# Reading the interface between a minibinder and a NUDIX hydrolase

Our surface belongs to a NUDIX family hydrolase from the Terrabacteria group. It is a patch of strands, together with neighbouring loops and a stretch of helix, where hydrophobic side chains mix with charged ones. An 82-residue minibinder covered it, mainly with its third and fourth helices and its C-terminal tip.

The target sequence: MKELWDAYDKDINKQELTLVRGEKIPKGYYHLVSEIIVYHKDKIILLTQRSFDKKIAPGLYEASSSGSVLKGETPLEAAKRELYEETGIKVTELIPTYKEIHEEFQTIFYGFIAKVDIQKDSIVLQKEETINYIWLSKEELLKLIQTDKYIPSHIKRLKEGLEKLDD

The starting binder: EEQIIRDFRRAAAGVPPETRQRMIALFRRGLGLDEGTSPAEQDQAFEQLFDIMRQLPPDDREAVRDFLQDNLIEDLEDYLIR

Every structure and outcome here was predicted rather than measured, and real binding may differ. A script made each variant from the best design so far, which we'll call the template.

## 1. D43A

We began in the binder's helix 3, where Asp43 lay against target Ile151, Pro152 and Ser153 and hydrogen-bonded to that serine.

In silico, the variant's affinity improved greatly over the starting design, and it became the template. Ala43 touched only target Pro152. Burying a carboxylate strips away its water, and perhaps the hydrogen bonds had never repaid that cost.

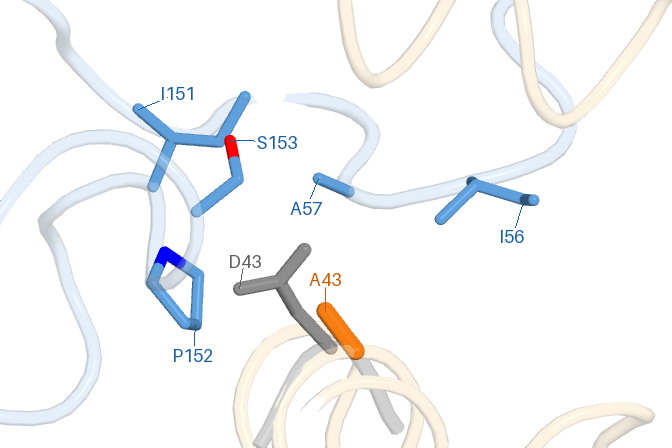
D43A, with the old side chain in gray, the new one in orange, and target residues including Ile151, Pro152 and Ser153 in blue. Only one of the repeated predictions is pictured each time, with dashes for its possible hydrogen bonds; the description keeps to bonds found in a majority of the models.

## 2. I73L/E77Q

In helix 4, binder Ile73 touched target Gly22 and Glu23, while binder Glu77 hydrogen-bonded to the Gly22 backbone.

Predicted affinity rose, and both mutations were carried forward. Leu73 additionally reached target Lys24 and Phe105, and Gln77 kept the hydrogen bond. Broader packing may have helped, as may a neutral amide, which readily donates to a backbone carbonyl. This variant couldn't separate the two.

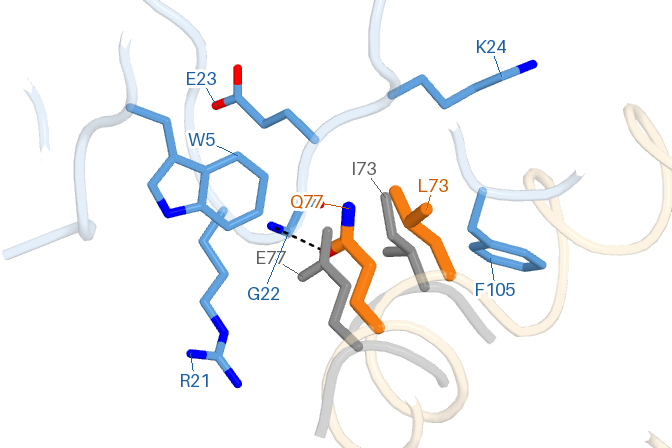
I73L/E77Q beside target Gly22, Glu23, Lys24 and Phe105.

## 3. A43V/R65I

The binder's Ala43 rested on target Pro152, and its Arg65, in helix 4, on target Glu104.

The computed binding outcome was a loss, so the template stayed. Val43 added target Ala57, Ile151 and Ser153, and Ile65 still met Glu104, but binder Phe46, Glu47 and Phe50 each lost some packing. A larger residue at 43 may have displaced helix 3, although removing a positive charge near Glu104 could also have mattered.

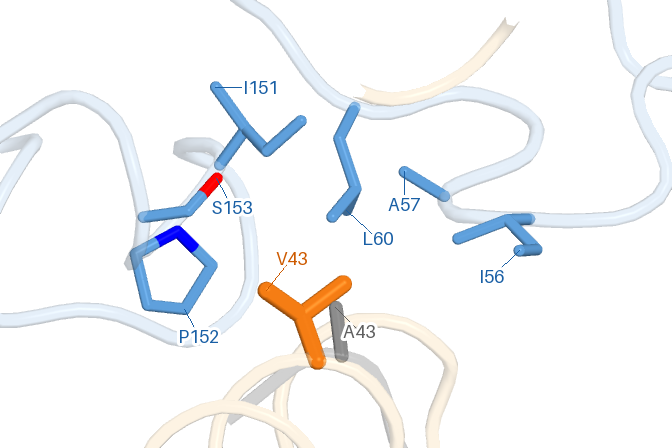
A43V with target Ala57, Ile151, Pro152 and Ser153.

## 4. Q48E/L73I

Binder Gln48, in helix 3, had no lasting contact with the target. Binder Leu73 spanned target Gly22, Glu23, Lys24 and Phe105.

Modelled affinity was on par with the template, which was retained. Glu48 remained uninvolved, and Ile73 let go of Phe105. That contact therefore looked dispensable, hinting that E77Q had contributed to the earlier gain.

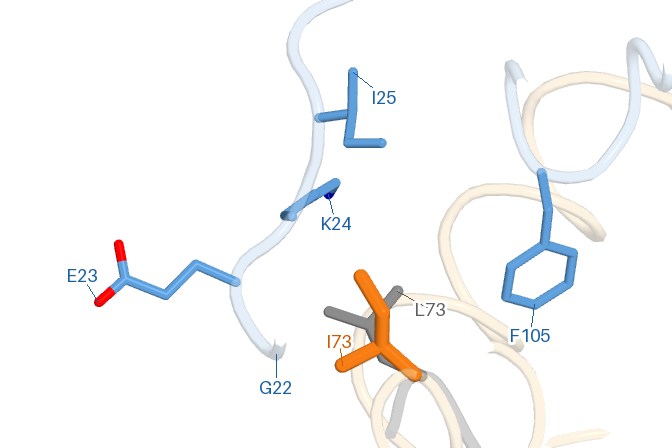
L73I near target Gly22, Glu23, Lys24 and Phe105.

## 5. R61K/Y79H

Both positions lay in the binder's helix 4. Arg61 only grazed target Glu104, whereas Tyr79 nestled among target Ile56, Ala57, Ile151 and Ser153, hydrogen-bonding to the serine's backbone.

Predicted affinity fell, and neither mutation was kept. Lys61 found no steady partner. His79 hydrogen-bonded to target Ser153 but no longer reached Ala57. With position 61 so peripheral, the smaller ring seemed the likelier cause.

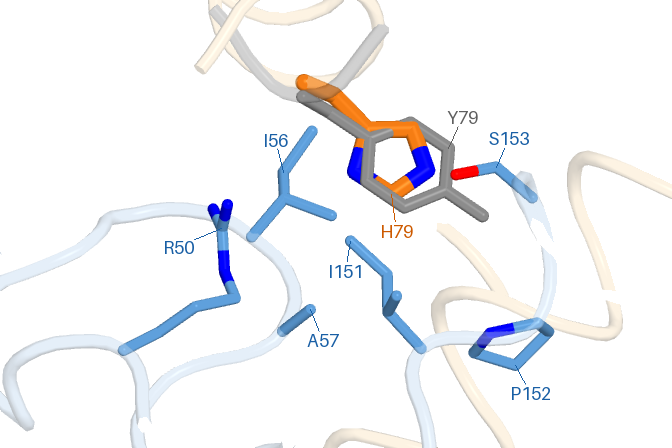
Y79H among target Ile56, Ala57, Ile151 and Ser153.

## 6. Y79M

Here binder Tyr79, which bridged the target's Ile56 loop and Ser153 region, was mutated alone.

Against the template, the result was a large loss in predicted binding, and tyrosine stayed. Met79 touched only target Ile56. Hydrophobicity was apparently insufficient: a flexible thioether supplied neither the broad ring nor the hydrogen bond.

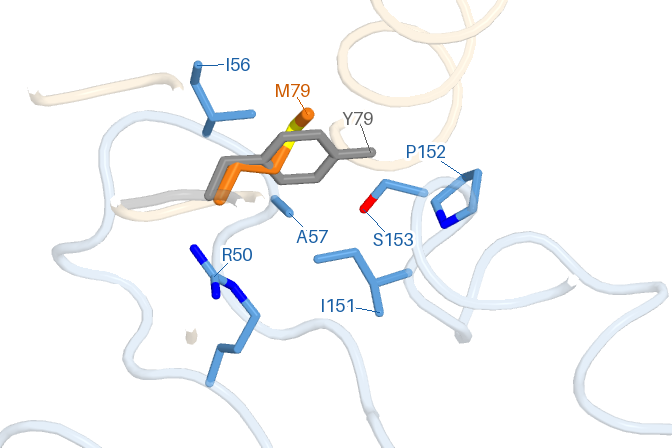
Y79M with target Ile56, Ala57, Ile151 and Ser153.

## 7. D75P/L76F

In the binder's helix 4, Asp75 lay against target Lys55 and Ile56, and Leu76 against target Ile56 and Phe105.

In silico, affinity improved, and this variant became the template. Both new residues kept the same partners, and binder Leu80 gained contact with target Phe109. Phenylalanine may have filled the hydrophobic space better, or proline may have favored a useful backbone shape. Neither was tested alone.

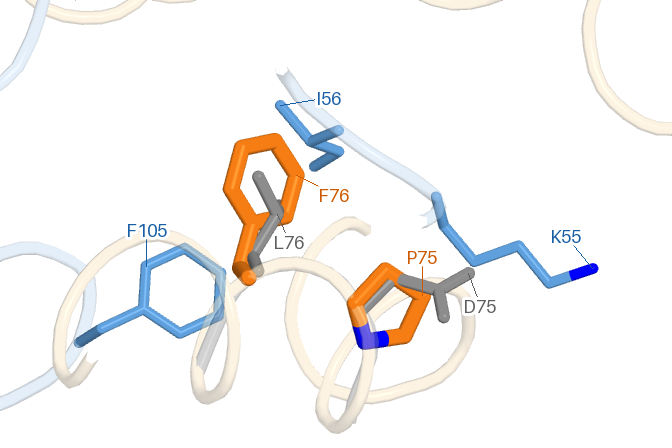
D75P/L76F against target Lys55, Ile56 and Phe105.

## 8. S38T

Binder Ser38, in the loop before helix 3, hydrogen-bonded to target Asp148.

Expected affinity stayed about level, and serine was retained. Thr38 touched Asp148 without that bond, suggesting that the bond was worth little or that packing made up for it.

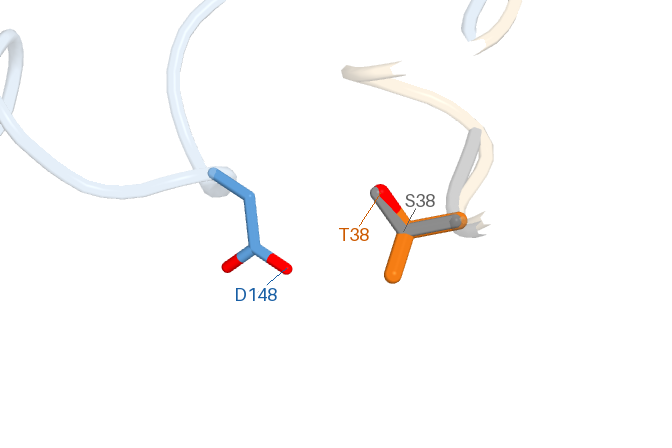
S38T beside target Asp148.

## 9. F76Y/R82G

Binder Phe76 touched target Ile56 and Phe105. The binder's terminal Arg82 formed salt bridges with target Glu35 and Glu62 and contacted target Ser66, Ile151 and His154, while lying near the target's positive Arg157.

The predicted binding outcome was a wash, leaving the template unchanged. Tyr76 kept both partners, Gly82 scarcely met the target, and binder Asp78 gained a salt bridge to target Lys54. Perhaps desolvation and repulsion had offset arginine's attractions, though compensation from tyrosine or the new bridge remained possible.

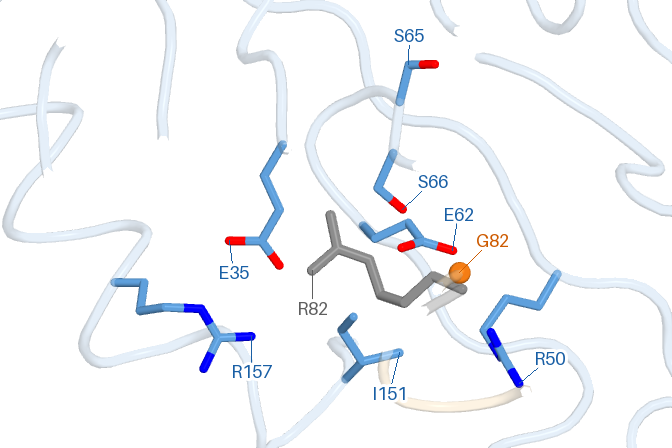
R82G with target Glu35, Glu62, Ser66 and Arg157.

## 10. L73G/F76K

Binder Leu73 and Phe76 both leaned on target Phe105. The leucine also covered target Gly22 through Lys24, and the phenylalanine target Ile56.

Computed affinity declined sharply, and the variant was dropped. Gly73 made no lasting contact. Lys76 kept target Phe105 and hydrogen-bonded to target Gln106, but lost Ile56. Thinner hydrophobic packing probably hurt, and glycine may also have loosened the helix.

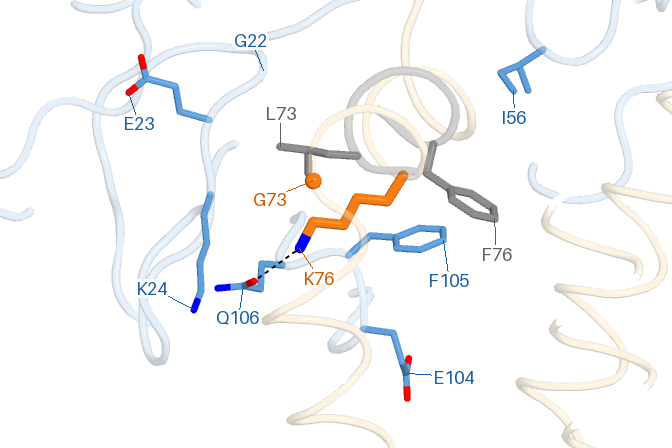
L73G/F76K near target Gly22, Lys24, Ile56, Phe105 and Gln106.

## 11. Q77L/R82S

Binder Gln77 hydrogen-bonded to the backbone of target Gly22, and binder Arg82 paired with target Glu35 and Glu62.

Modelled affinity fell, so the template stood. Leu77 traded its hydrogen bond for contact with target Trp5, while Ser82 hydrogen-bonded to target Glu62. Since variant 9 had tolerated losing arginine, position 77 was the likelier explanation, though it wasn't isolated.

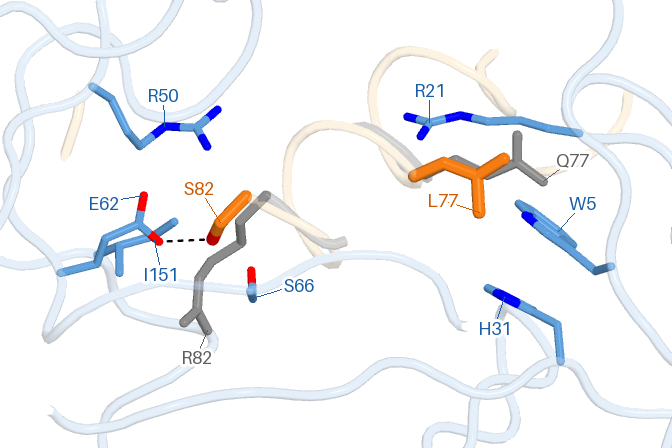
Q77L/R82S with target Trp5, Arg21, Glu62 and Ser66.

## 12. E47H/P75L

Binder Glu47, in helix 3, rested on target Pro152 and Ser153, and binder Pro75 on target Lys55 and Ile56.

For predicted binding this was roughly a draw, and neither mutation was adopted. His47 only brushed its partners, whereas Leu75 kept both. Unless opposing effects cancelled, neither glutamate nor proline was essential.

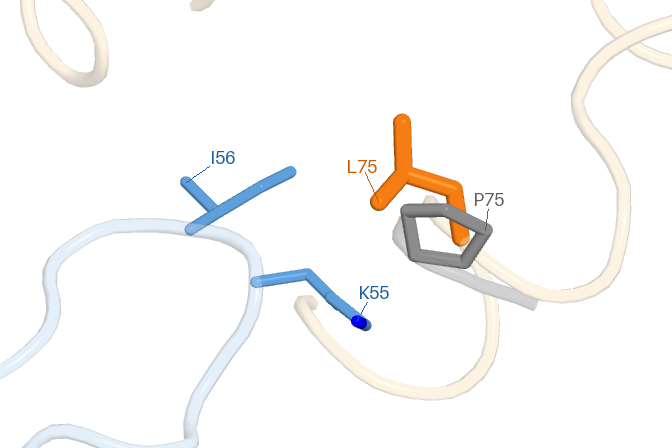
P75L against target Lys55 and Ile56.

## 13. F76L/Y79E

Binder Phe76 and Tyr79 shared target Ile56. The former also reached target Phe105, and the latter target Ala57, Ile151 and Ser153.

In silico, affinity dropped far below that of the template, which remained in place. Leu76 kept the same partners. Glu79 made hydrogen bonds with target Ser153 and His154 but lost Ala57. Placing a charge between two isoleucines was plausibly costly, and reversing part of variant 7 may have added to the damage.

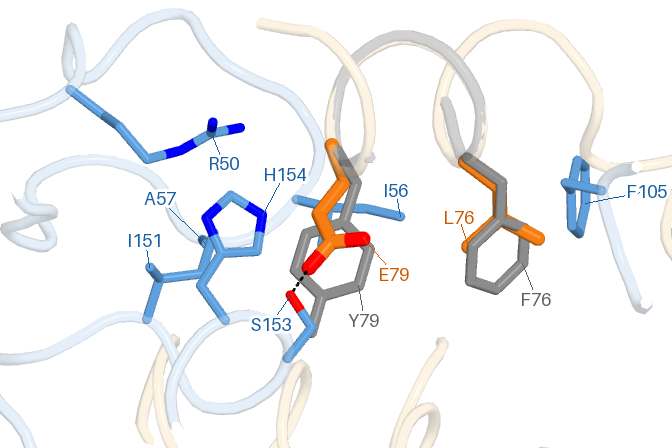
F76L/Y79E among target Ile56, Phe105, Ile151, Ser153 and His154.

## 14. S38Y/E47F

Binder Ser38 hydrogen-bonded to target Asp148, while binder Glu47 touched target Pro152 and Ser153.

Predicted affinity fell steeply, and both mutations were discarded. Tyr38 had no stable partner, and Phe47 retained only Ser153. Binder Tyr79 also switched its hydrogen bond from that serine's backbone to its side chain. Smaller replacements had been tolerated at both positions, so bulk may have mattered, but the contacts didn't clearly explain so large a drop.

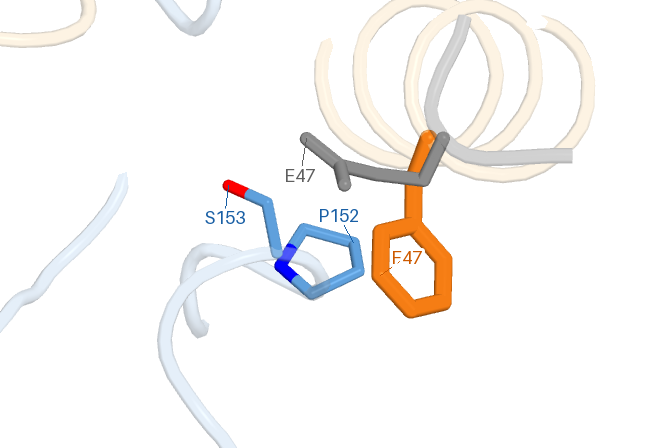
E47F beside target Pro152 and Ser153.

## 15. Q69E/L80R

In helix 4, binder Gln69 touched target Lys24 and Phe105 and hydrogen-bonded to target Gln106 and the Glu104 backbone. Binder Leu80 sat against target His102, Phe105 and Phe109.

The computed binding outcome was a heavy loss, and the template was kept. Glu69 retained only Lys24, and Arg80 only Phe105. Either could have been responsible: a carboxylate cannot donate hydrogen bonds as an amide does, and arginine brought charge into a largely hydrophobic site.

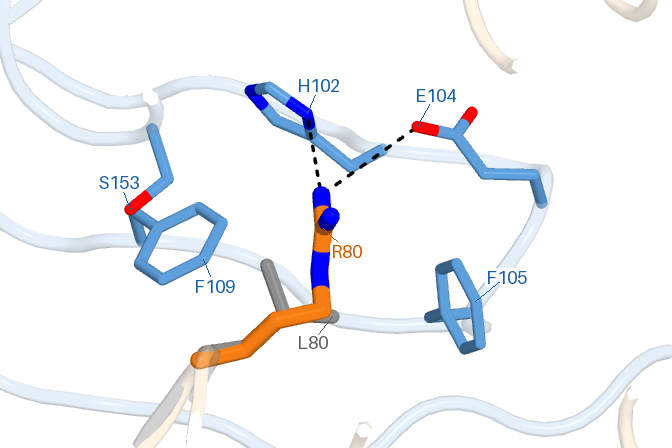
L80R with target His102, Phe105 and Phe109.

## What this target wants from a binder

The best design was variant 7, carrying D43A/I73L/D75P/L76F/E77Q. It was predicted to bind far better than the start, with a confidently modelled interface.

Its sequence: EEQIIRDFRRAAAGVPPETRQRMIALFRRGLGLDEGTSPAEQAQAFEQLFDIMRQLPPDDREAVRDFLQDNLLEPFQDYLIR

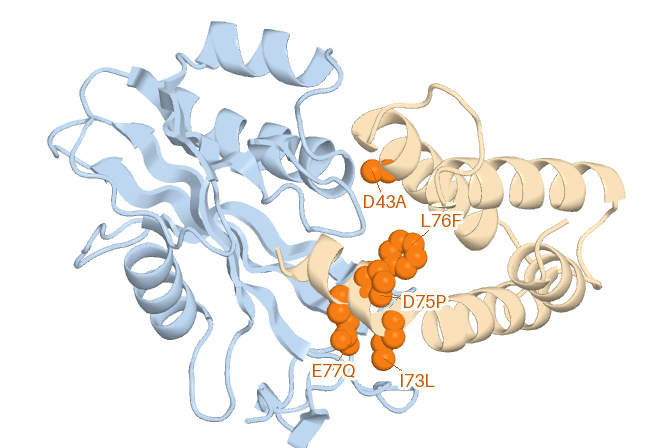
The final complex, with the target in pale blue, the binder in pale orange and the mutated side chains as orange spheres.

The predictions favored a hydrophobic face on the binder's helix 4: Tyr79 bridging target Ile56 and Ser153, an aromatic residue at 76 against target Ile56 and Phe105, leucine at 80 by target Phe105 and Phe109, and leucine or isoleucine at 73. They also favored glutamines at binder positions 69 and 77, hydrogen-bonding to the target backbone, and a small alanine at 43 against target Pro152. The evidence was clearest at 43 and 79, where single mutations had large effects; the other preferences were inferred from pairs. Binder Ile81 packed widely across the target's strands but went untested.

Binder positions 75 and 82 appeared more forgiving, despite arginine's salt bridges. The predictions argued against replacing Tyr79 or enlarging Ala43 and, less directly, against charges at 76, 79 or 80, glycine at 73, and large aromatic rings at 38 and 47 together.